How does a small helical protein hold on to a surface that is both greasy and strongly acidic? This patch of the target offers exposed aromatic rings and aliphatic side chains, ringed by aspartates and glutamates. A binder has to cover the greasy parts while giving the acids partners of opposite charge or hydrogen bonds. The target is a nucleotide-binding universal stress protein of the UspA family, and the binder is a minibinder of 76 residues. The structures and binding effects described here are all computer predictions, not measurements, and whether any of these proteins really binds is unknown.

Target sequence: MTSRTIVACGHGKSAEAALAWAIHRSRWIKDPMMLVHVVEKTTLVPGKVLPPERFDRAQDLLDAAAGKVREAVSGIDVRTQVITGDVVPSLVSHTDPDTLLVIGETGLAARAHSSWSIGVRVPARAAGPVAVIPSGVTPDRRGVVVGVDDTDECIRLAQTAAAEALATGQALHVIHAWRAPSMWLDSFPLDDEFIEDIAQAHRHLVDDILAALRREHPSLDITGQAVHGNAAQSLLQCDPLPALVVVGTRSKSPFERLLLGSVSRDVLLNLDAPAIIVPPVPAIHASPDNQDRASGSTRISL
Starting binder, the first parent sequence: MEFSKEEYETFKREYNGMMRYIRNQLKRRKENFGWSDEHYDKRLAENIEIVNKYMKKHNPEIYEAFMKEKKKKKKR

The two are predicted to dock like this:
Amino acid sequence: MTSRTIVACGHGKSAEAALAWAIHRSRWIKDPMMLVHVVEKTTLVPGKVLPPERFDRAQDLLDAAAGKVREAVSGIDVRTQVITGDVVPSLVSHTDPDTLLVIGETGLAARAHSSWSIGVRVPARAAGPVAVIPSGVTPDRRGVVVGVDDTDECIRLAQTAAAEALATGQALHVIHAWRAPSMWLDSFPLDDEFIEDIAQAHRHLVDDILAALRREHPSLDITGQAVHGNAAQSLLQCDPLPALVVVGTRSKSPFERLLLGSVSRDVLLNLDAPAIIVPPVPAIHASPDNQDRASGSTRISL
Amino acid sequence: MEFSKEEYETFKREYNGMMRYIRNQLKRRKENFGWSDEHYDKRLAENIEIVNKYMKKHNPEIYEAFMKEKKKKKKR
């Protein structure tokens, strides 16, 4: 559960969409809000301070955005901060488990499916949840959809999505997409009966998640399904189309700290709805035993 | 229908690997979801049956020999 919101503000439709989404959410979740704008330094002028007029324009942008927030949400605690530095590292440095960072992203046509966008790079490195808001979202979307797998994080991720759905008065739909494990199927022939038996085991995982969520949130409208197939497509193309998609990140590799799992990467590259990307809980102490268990946790989800 | 020692050892290794994976996975779910011992046992039995059914169907002679060895609980 986050208790603070940071919104990355700027010029253009994606930044406007992010602010509008955050304002709309704050009608239900009235957390303190920090509005930030990152002004990039040029690498050709090391050690130079930001010219005052650029700082003043950035501050004017933030003051205007703060005015919109205060008009829309009575009594909200809104603050502003101009940040100088590189955009992605600056935004990542403001993430933590208690803060929801809200950033905008261009629509699919304008973005050209780039994995270098801030909408992909920030969630890949964040220490806390990141809401990525595309511009041009179609109307008539409702409900929160969460994508879960069979990892240790699945119930925590589902509870995060449930809390968001409950707080915003929306239903929750749990999707577990799965594929037959390839590591031992190469040794044994594929069999329709076996696939159906595995499908049933995956439906049981969903049933167990739903039971846990219903115990914690008895008044929340919760449904779920197990899907044999593509996770990102299943999440983005639900009926009804979701108002919010929630997914986790998978990678905790000490050598590849900039990894997104395939599901979260595909959701972000094909994003047509607001999405919250939830990172795993950081390890407090990385012992050899803990490291070995973390390395082995990719077994079935691969 | 005979099978080699190598085929038997491969089967045994794969079967035991799957069982270890299933037990570890369900033990973690038991902890995360707060399952009773009874619910854990139910899910475990369901997953074991899936593997047993599949292995028996596709390698019946090796499966029967392996299960007979397990039933005897002999140490070698």

On the target, Trp184, Phe188 and Phe194 supply aromatic surface, Ile155, Leu205 and Ile209 supply aliphatic surface, and Asp150, Asp152, Asp191, Glu193, Asp197 and Asp208 supply negative charge. The binder meets them mainly with its first two helices and the loop between. Each mutant below is compared with the parent sequence, which is the best design so far.

Methionine 18 to lysine with tryptophan 35 to arginine

Hypothetically, would methionine 18 to lysine plus tryptophan 35 to arginine make this binder worse at binding the target or better? Worse, according to the prediction. Met18, in the binder's first helix, rests on the target's Trp184; Lys18 instead hydrogen-bonds to the backbone of Met183. In the loop, Trp35 lies against Asp208, while Arg35 forms a salt bridge with it and touches Ala211. Elsewhere, His58 loses its hydrogen bond to Asp191. Perhaps the lost greasy contact at Trp184 costs more than the new polar ones return, but the pair can't be separated. The parent sequence stays.

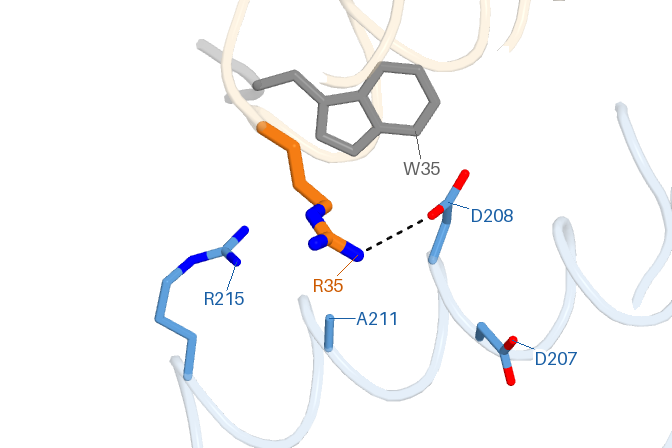
Tryptophan 35 to arginine, with the old side chain in gray, the new one in orange and the target's Asp207, Asp208, Ala211 and Arg215 in blue. Each close-up shows one of several predicted models, with close polar atoms joined by dashes; the text counts only contacts that most of the models share.

Methionine 55 to phenylalanine

What is the verdict on methionine 55 to phenylalanine? Beneficial, by prediction. Residue 55 is in the binder's second helix and faces the target's Phe188. Both side chains pack against that ring, so the list of contacts here hardly changes, although the binder shifts slightly in its modelled position. A likely reason is that a flat aromatic side chain suits an aromatic partner better than a flexible methionine does. This mutation is carried forward, and the parent sequence now has Phe55.

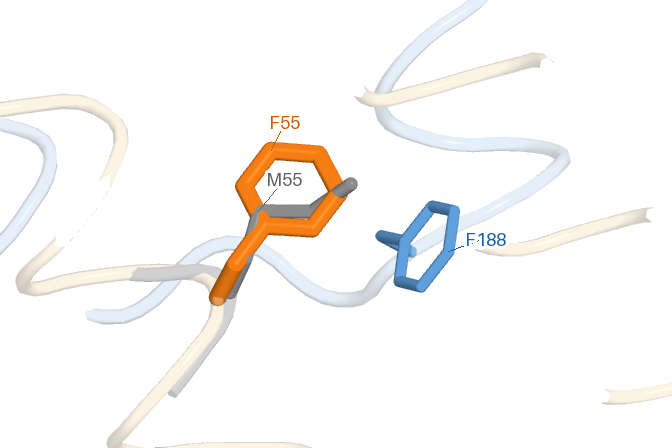
Methionine 55 to phenylalanine, beside the target's Phe188.

Glutamate 14 to lysine

How would glutamate 14 to lysine change the interaction with the target? It is predicted to weaken it. Glu14, near the start of the first helix, lies against the target's Phe188. Lys14 still does, and reaches Ser187 as well. The new positive charge finds no acidic partner, however, and Tyr54 of the binder loses its packing on the target's Pro189. That loss may contribute, but the contacts don't fully explain the result. The parent sequence keeps Glu14.

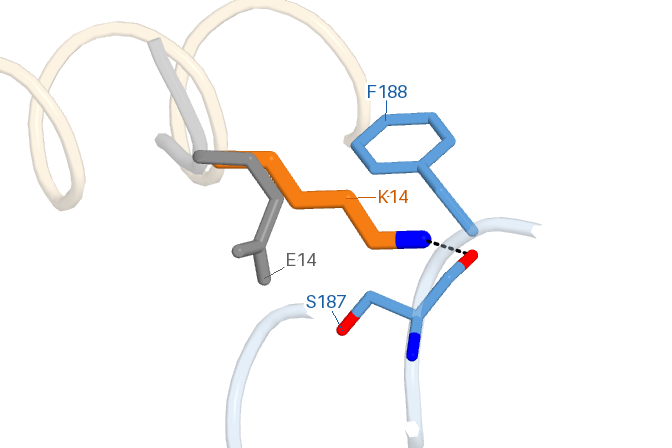
Glutamate 14 to lysine, with the target's Ser187 and Phe188.

Glutamine 25 to glutamate with phenylalanine 33 to methionine

Does the variant with glutamine 25 to glutamate and phenylalanine 33 to methionine enhance binding of the binder to the target? No, it reduces predicted binding, and by a large margin. Both residues are in the first helix. Gln25 hydrogen-bonds to the target's Asp150, whereas Glu25 puts a second negative charge near it. Phe33 covers Cys154, Ile155, Leu205, Asp208 and Ile209; of these, Met33 keeps only Ile155. Repulsion at one site and lost greasy contact at the other could both matter, and the double mutant can't say which matters more. Neither mutation is kept.

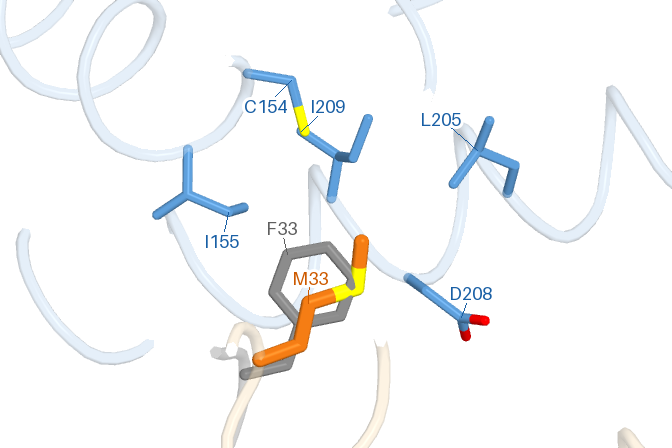
Phenylalanine 33 to methionine, with the target's Cys154, Ile155, Leu205, Asp208 and Ile209.

Lysine 75 to methionine

If lysine 75 to methionine went into the binder, would the complex with the target be more or less stable? About equally stable, as far as the model can tell. Residue 75 is in the third helix, close to the end of the chain. Neither lysine nor methionine makes a steady contact with the target, so swapping a charged side chain for a greasy one has little to act on. The parent sequence is unchanged.

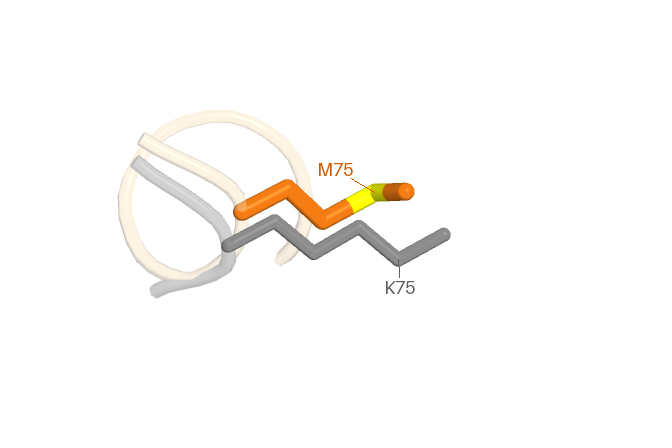
Lysine 75 to methionine, where no target residue is close enough to be drawn.

Arginine 76 to leucine

Is there any binding benefit from arginine 76 to leucine? No benefit and no harm are predicted. This is the binder's last residue, and it has no steady contact with the target before or after the mutation. The modelled position shifts a little, and Ile22 in the first helix now touches the target's Leu302, but this brings no predicted gain. Arg76 stays in the parent sequence.

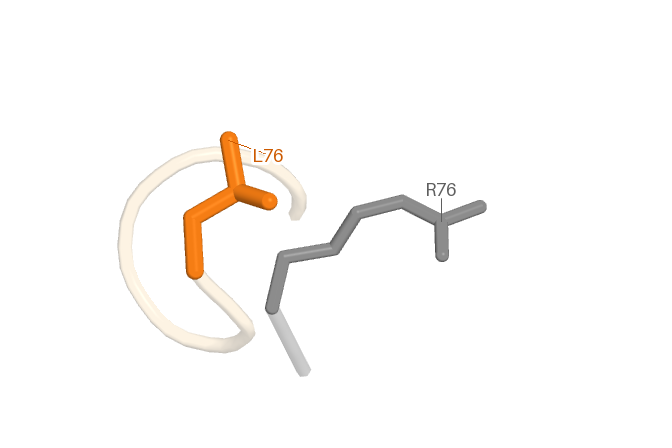
Arginine 76 to leucine, where no target residue is close enough to be drawn.

Glutamate 46 to asparagine with lysine 53 to tyrosine

Hypothetically, would glutamate 46 to asparagine plus lysine 53 to tyrosine make this binder worse at binding the target or better? Much worse, the prediction says. Both residues are in the second helix. Glu46 hydrogen-bonds to the target's His204, and Lys53 forms salt bridges with Glu193 and Asp197. For the double mutant the model finds no placement it can trust, so there are no new contacts to interpret. Tyrosine can't replace lysine's positive charge between two acids, which may be part of the problem, but the share of each mutation is unknown. The parent sequence keeps both residues.

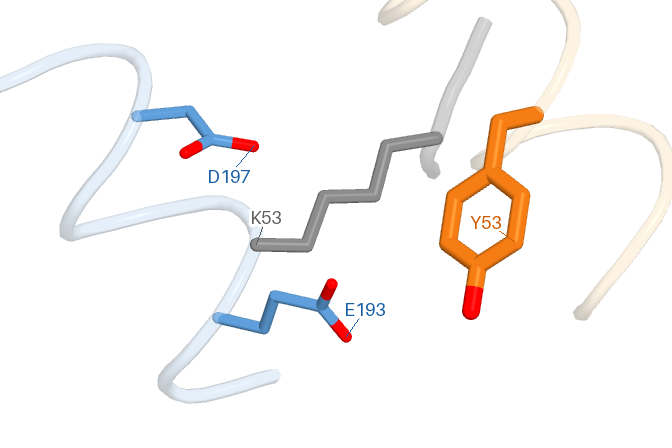
Lysine 53 to tyrosine, with the target's Glu193 and Asp197.

Tyrosine 21 to histidine

What is the verdict on tyrosine 21 to histidine? Neutral, by prediction. Tyr21, in the first helix, hydrogen-bonds to the target's Asp150. His21 gives that up and only grazes Ile300 and Ser301. As the binder shifts, its Asn24 gains a hydrogen bond to Asp292, which may offset the loss. Tyr21 remains in the parent sequence.

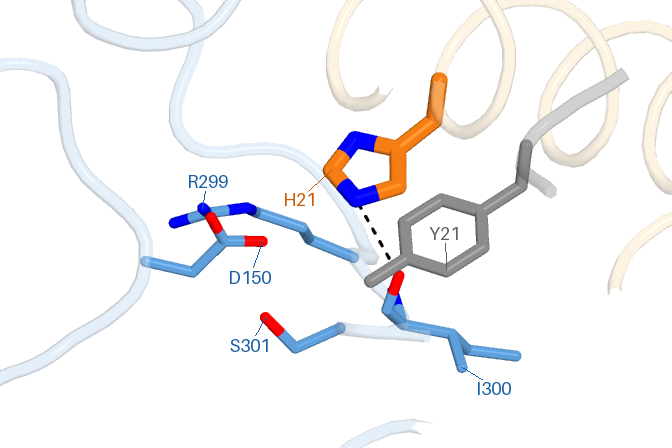
Tyrosine 21 to histidine, with the target's Asp150, Arg299, Ile300 and Ser301.

Arginine 28 to glycine with phenylalanine 33 to leucine

How would arginine 28 to glycine together with phenylalanine 33 to leucine change the interaction with the target? The two are predicted to strengthen it. Both positions are in the first helix. Arg28 has a salt bridge with the target's Asp152, and Gly28 has no steady contact at all. Leu33 keeps Ile155, Asp208 and Ile209 but leaves Cys154 and Leu205, and its backbone hydrogen-bonds to Arg215. The binder shifts: Tyr21 now packs on Ile300 and hydrogen-bonds to its backbone, and Arg29 packs on Asp150. These new contacts may outweigh the lost salt bridge, though the pair leaves each mutation's share open. Both are carried forward, so the parent sequence now has Gly28, Leu33 and Phe55.

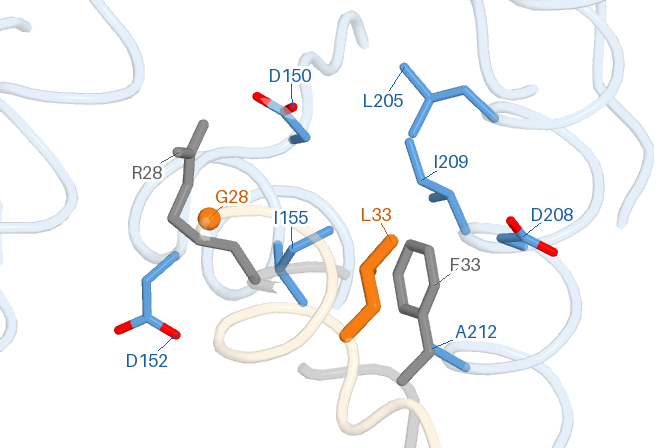
Arginine 28 to glycine and phenylalanine 33 to leucine, with the target's Asp150, Asp152, Ile155, Leu205, Asp208, Ile209 and Ala212.

Glutamate 46 to aspartate

Does the glutamate 46 to aspartate variant enhance binding of the binder to the target? No, predicted binding is reduced. Here position 46, in the second helix, is tested alone. Glu46 hydrogen-bonds to the target's His204, while Asp46 has the same charge but hardly reaches it. The shorter side chain is the likely reason. Tyr21 also loses its hydrogen bond to the backbone of Ile300, and His58 its packing on Asp191. Glu46 stays.

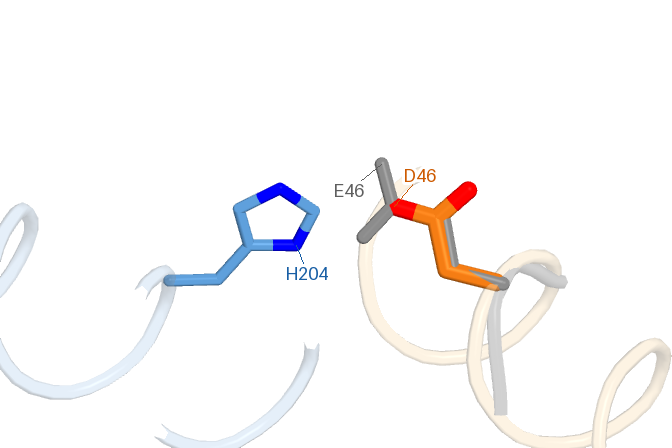
Glutamate 46 to aspartate, with the target's His204.

Arginine 29 to isoleucine with asparagine 59 to phenylalanine

If arginine 29 to isoleucine and asparagine 59 to phenylalanine went into the binder, would the complex with the target be more or less stable? About equally stable, the model suggests. In the first helix, Arg29 packs on the target's Asp150 and Leu205 and has a salt bridge with Asp150; Ile29 keeps the packing but not the salt bridge. In a loop, Asn59 scarcely meets Phe188, whereas Phe59 packs on it and on Pro189. The greasy gain may balance the lost charge pair, but the two can't be told apart. The parent sequence is unchanged.

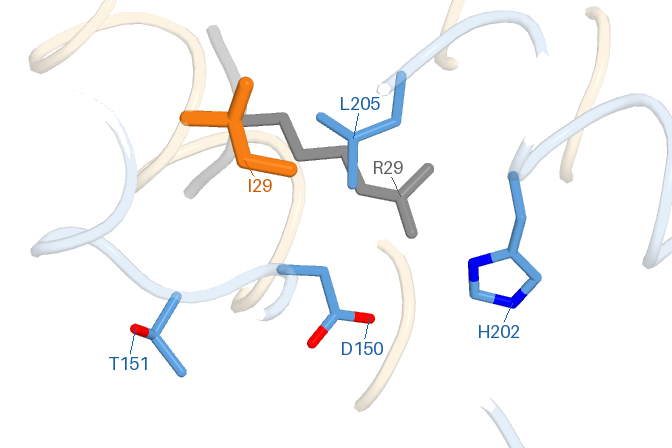
Arginine 29 to isoleucine, with the target's Asp150, Thr151, His202 and Leu205.

Arginine 43 to alanine

Is there any binding benefit from arginine 43 to alanine? None; it is predicted to be a serious liability. Arg43, in the second helix, packs on the target's His204 and forms a salt bridge with Asp208. Ala43 has no steady contact with either. An acid left without its positive partner is a plausible reason for the large drop. Nearby, Leu33 loses its packing on Ile209 and His39 its packing on Asp208. The parent sequence keeps Arg43.

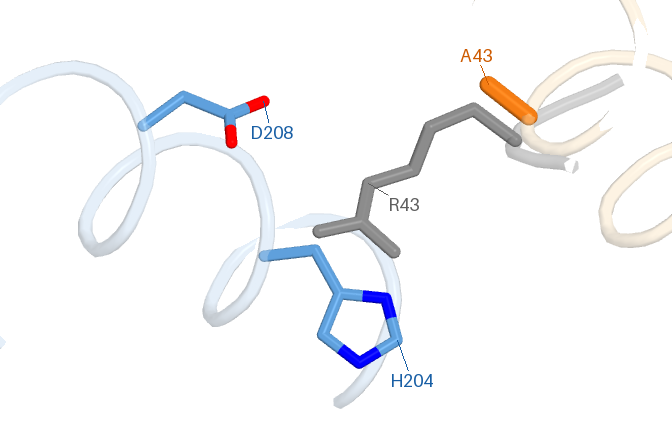
Arginine 43 to alanine, with the target's His204 and Asp208.

Tyrosine 54 to methionine

Hypothetically, would tyrosine 54 to methionine make this binder worse at binding the target or better? Far worse, by prediction. Tyr54, in the second helix, packs on the target's Phe188 and Phe194 and hydrogen-bonds to the backbone of Pro189. Met54 still packs on both rings and adds Trp184, so greasy contact isn't what goes missing. The hydrogen bond is, and methionine has no hydroxyl group to restore it, which probably matters. Glu14 also loses its packing on Phe188. Tyr54 stays.

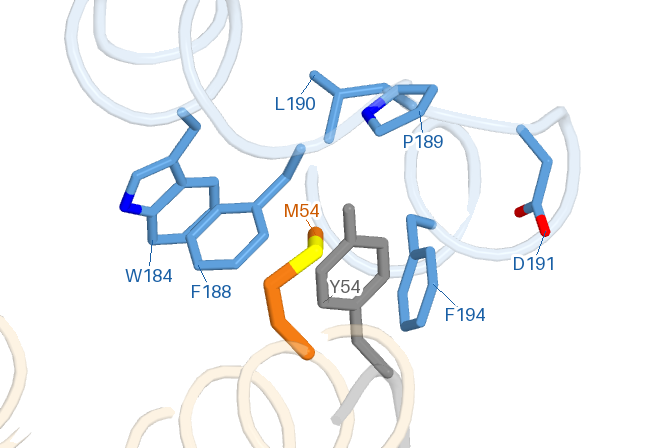
Tyrosine 54 to methionine, with the target's Trp184, Phe188, Pro189, Leu190, Asp191 and Phe194.

Arginine 29 to histidine

What is the verdict on arginine 29 to histidine? Neutral, by prediction. Arg29 has a salt bridge with the target's Asp150 and packs on Asp150 and Leu205. His29 keeps the packing and replaces the salt bridge with a hydrogen bond to the backbone of Asp150. One polar contact seems to stand in for the other. Tyr21 moves its hydrogen bond from the backbone of Ile300 to Asp150. The parent sequence keeps Arg29.

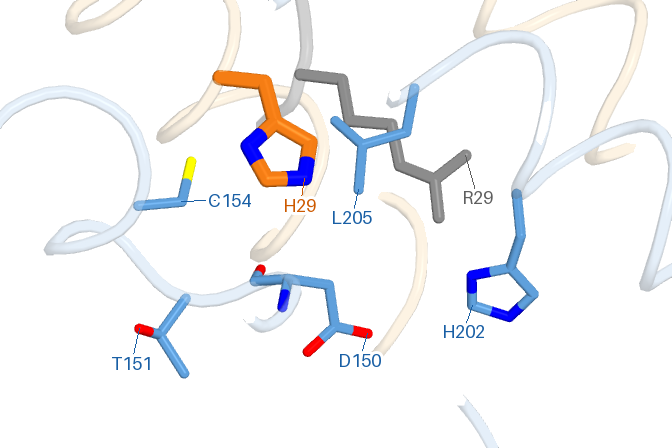
Arginine 29 to histidine, with the target's Asp150, Thr151, Cys154, His202 and Leu205.

Lysine 53 to aspartate

How would lysine 53 to aspartate change the interaction with the target? It is predicted to weaken it severely. Lys53, in the second helix, packs on the target's Glu193 and pairs with both Glu193 and Asp197. With Asp53 the model again gives no placement worth trusting, so no new contacts can be read. Setting a negative charge before two others is the likely reason. Lys53 remains.

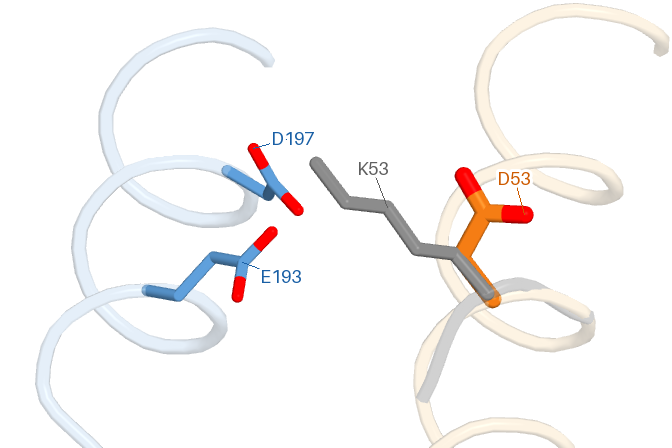
Lysine 53 to aspartate, with the target's Glu193 and Asp197.

Tryptophan 35 to tyrosine

Does the tryptophan 35 to tyrosine variant enhance binding of the binder to the target? Yes, it enhances predicted binding. Trp35, in the loop between the first two helices, packs on the target's Asp208. Tyr35 still packs there and adds a hydrogen bond to the same residue. An aromatic ring that also carries a hydroxyl group seems well suited to this acid. His58 loses its packing on Asp191, evidently at no net cost. The mutation is carried forward.

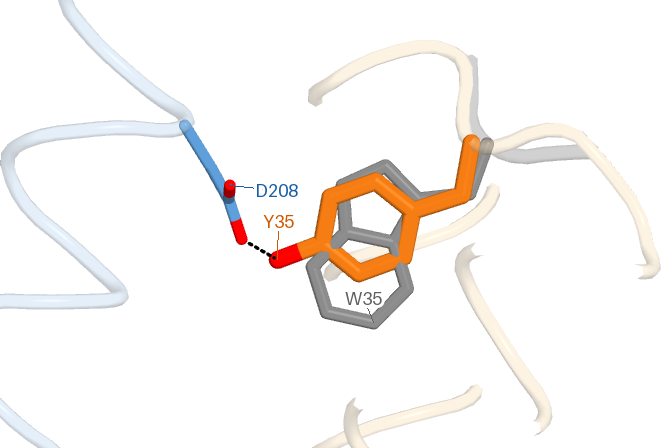
Tryptophan 35 to tyrosine, with the target's Asp208.

The overall best design

The last parent sequence is the best of all, and is predicted to bind far better than the starting binder. It carries arginine 28 to glycine, phenylalanine 33 to leucine, tryptophan 35 to tyrosine and methionine 55 to phenylalanine.

Final binder: MEFSKEEYETFKREYNGMMRYIRNQLKGRKENLGYSDEHYDKRLAENIEIVNKYFKKHNPEIYEAFMKEKKKKKKR

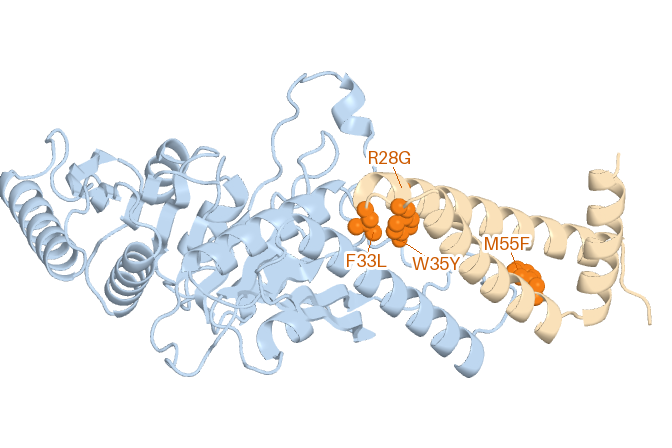
The whole final complex, target in pale blue and binder in pale orange, with the side chains that differ from the starting binder as orange spheres.

What this target wants from a binder

The predictions favor a second helix that answers the target's acids. Position 53 wants a lysine facing Glu193 and Asp197; aspartate fails there, and tyrosine fails in a pair. Position 43 wants an arginine for Asp208. Position 46 wants a glutamate, long enough to reach His204.

Around Phe188, they favor aromatic side chains: phenylalanine at 55, and at 54 a tyrosine, which adds a hydrogen bond to the loop's backbone. Tyrosine also suits position 35, against Asp208. At 33, leucine does well and methionine poorly, but each was tried alongside another mutation, so that preference is tentative. So is the case for glycine at 28.

Some positions are forgiving. Position 29 accepts histidine as readily as arginine, position 21 accepts histidine, and the end of the chain at 75 and 76 matters little.

What to avoid is a negative charge facing the target's acids, a side chain too short to reach its partner, and a greasy replacement where a hydrogen bond is needed. A positive charge isn't a cure-all either: lysine at 14 finds no acid to pair with, and the predictions disfavor it.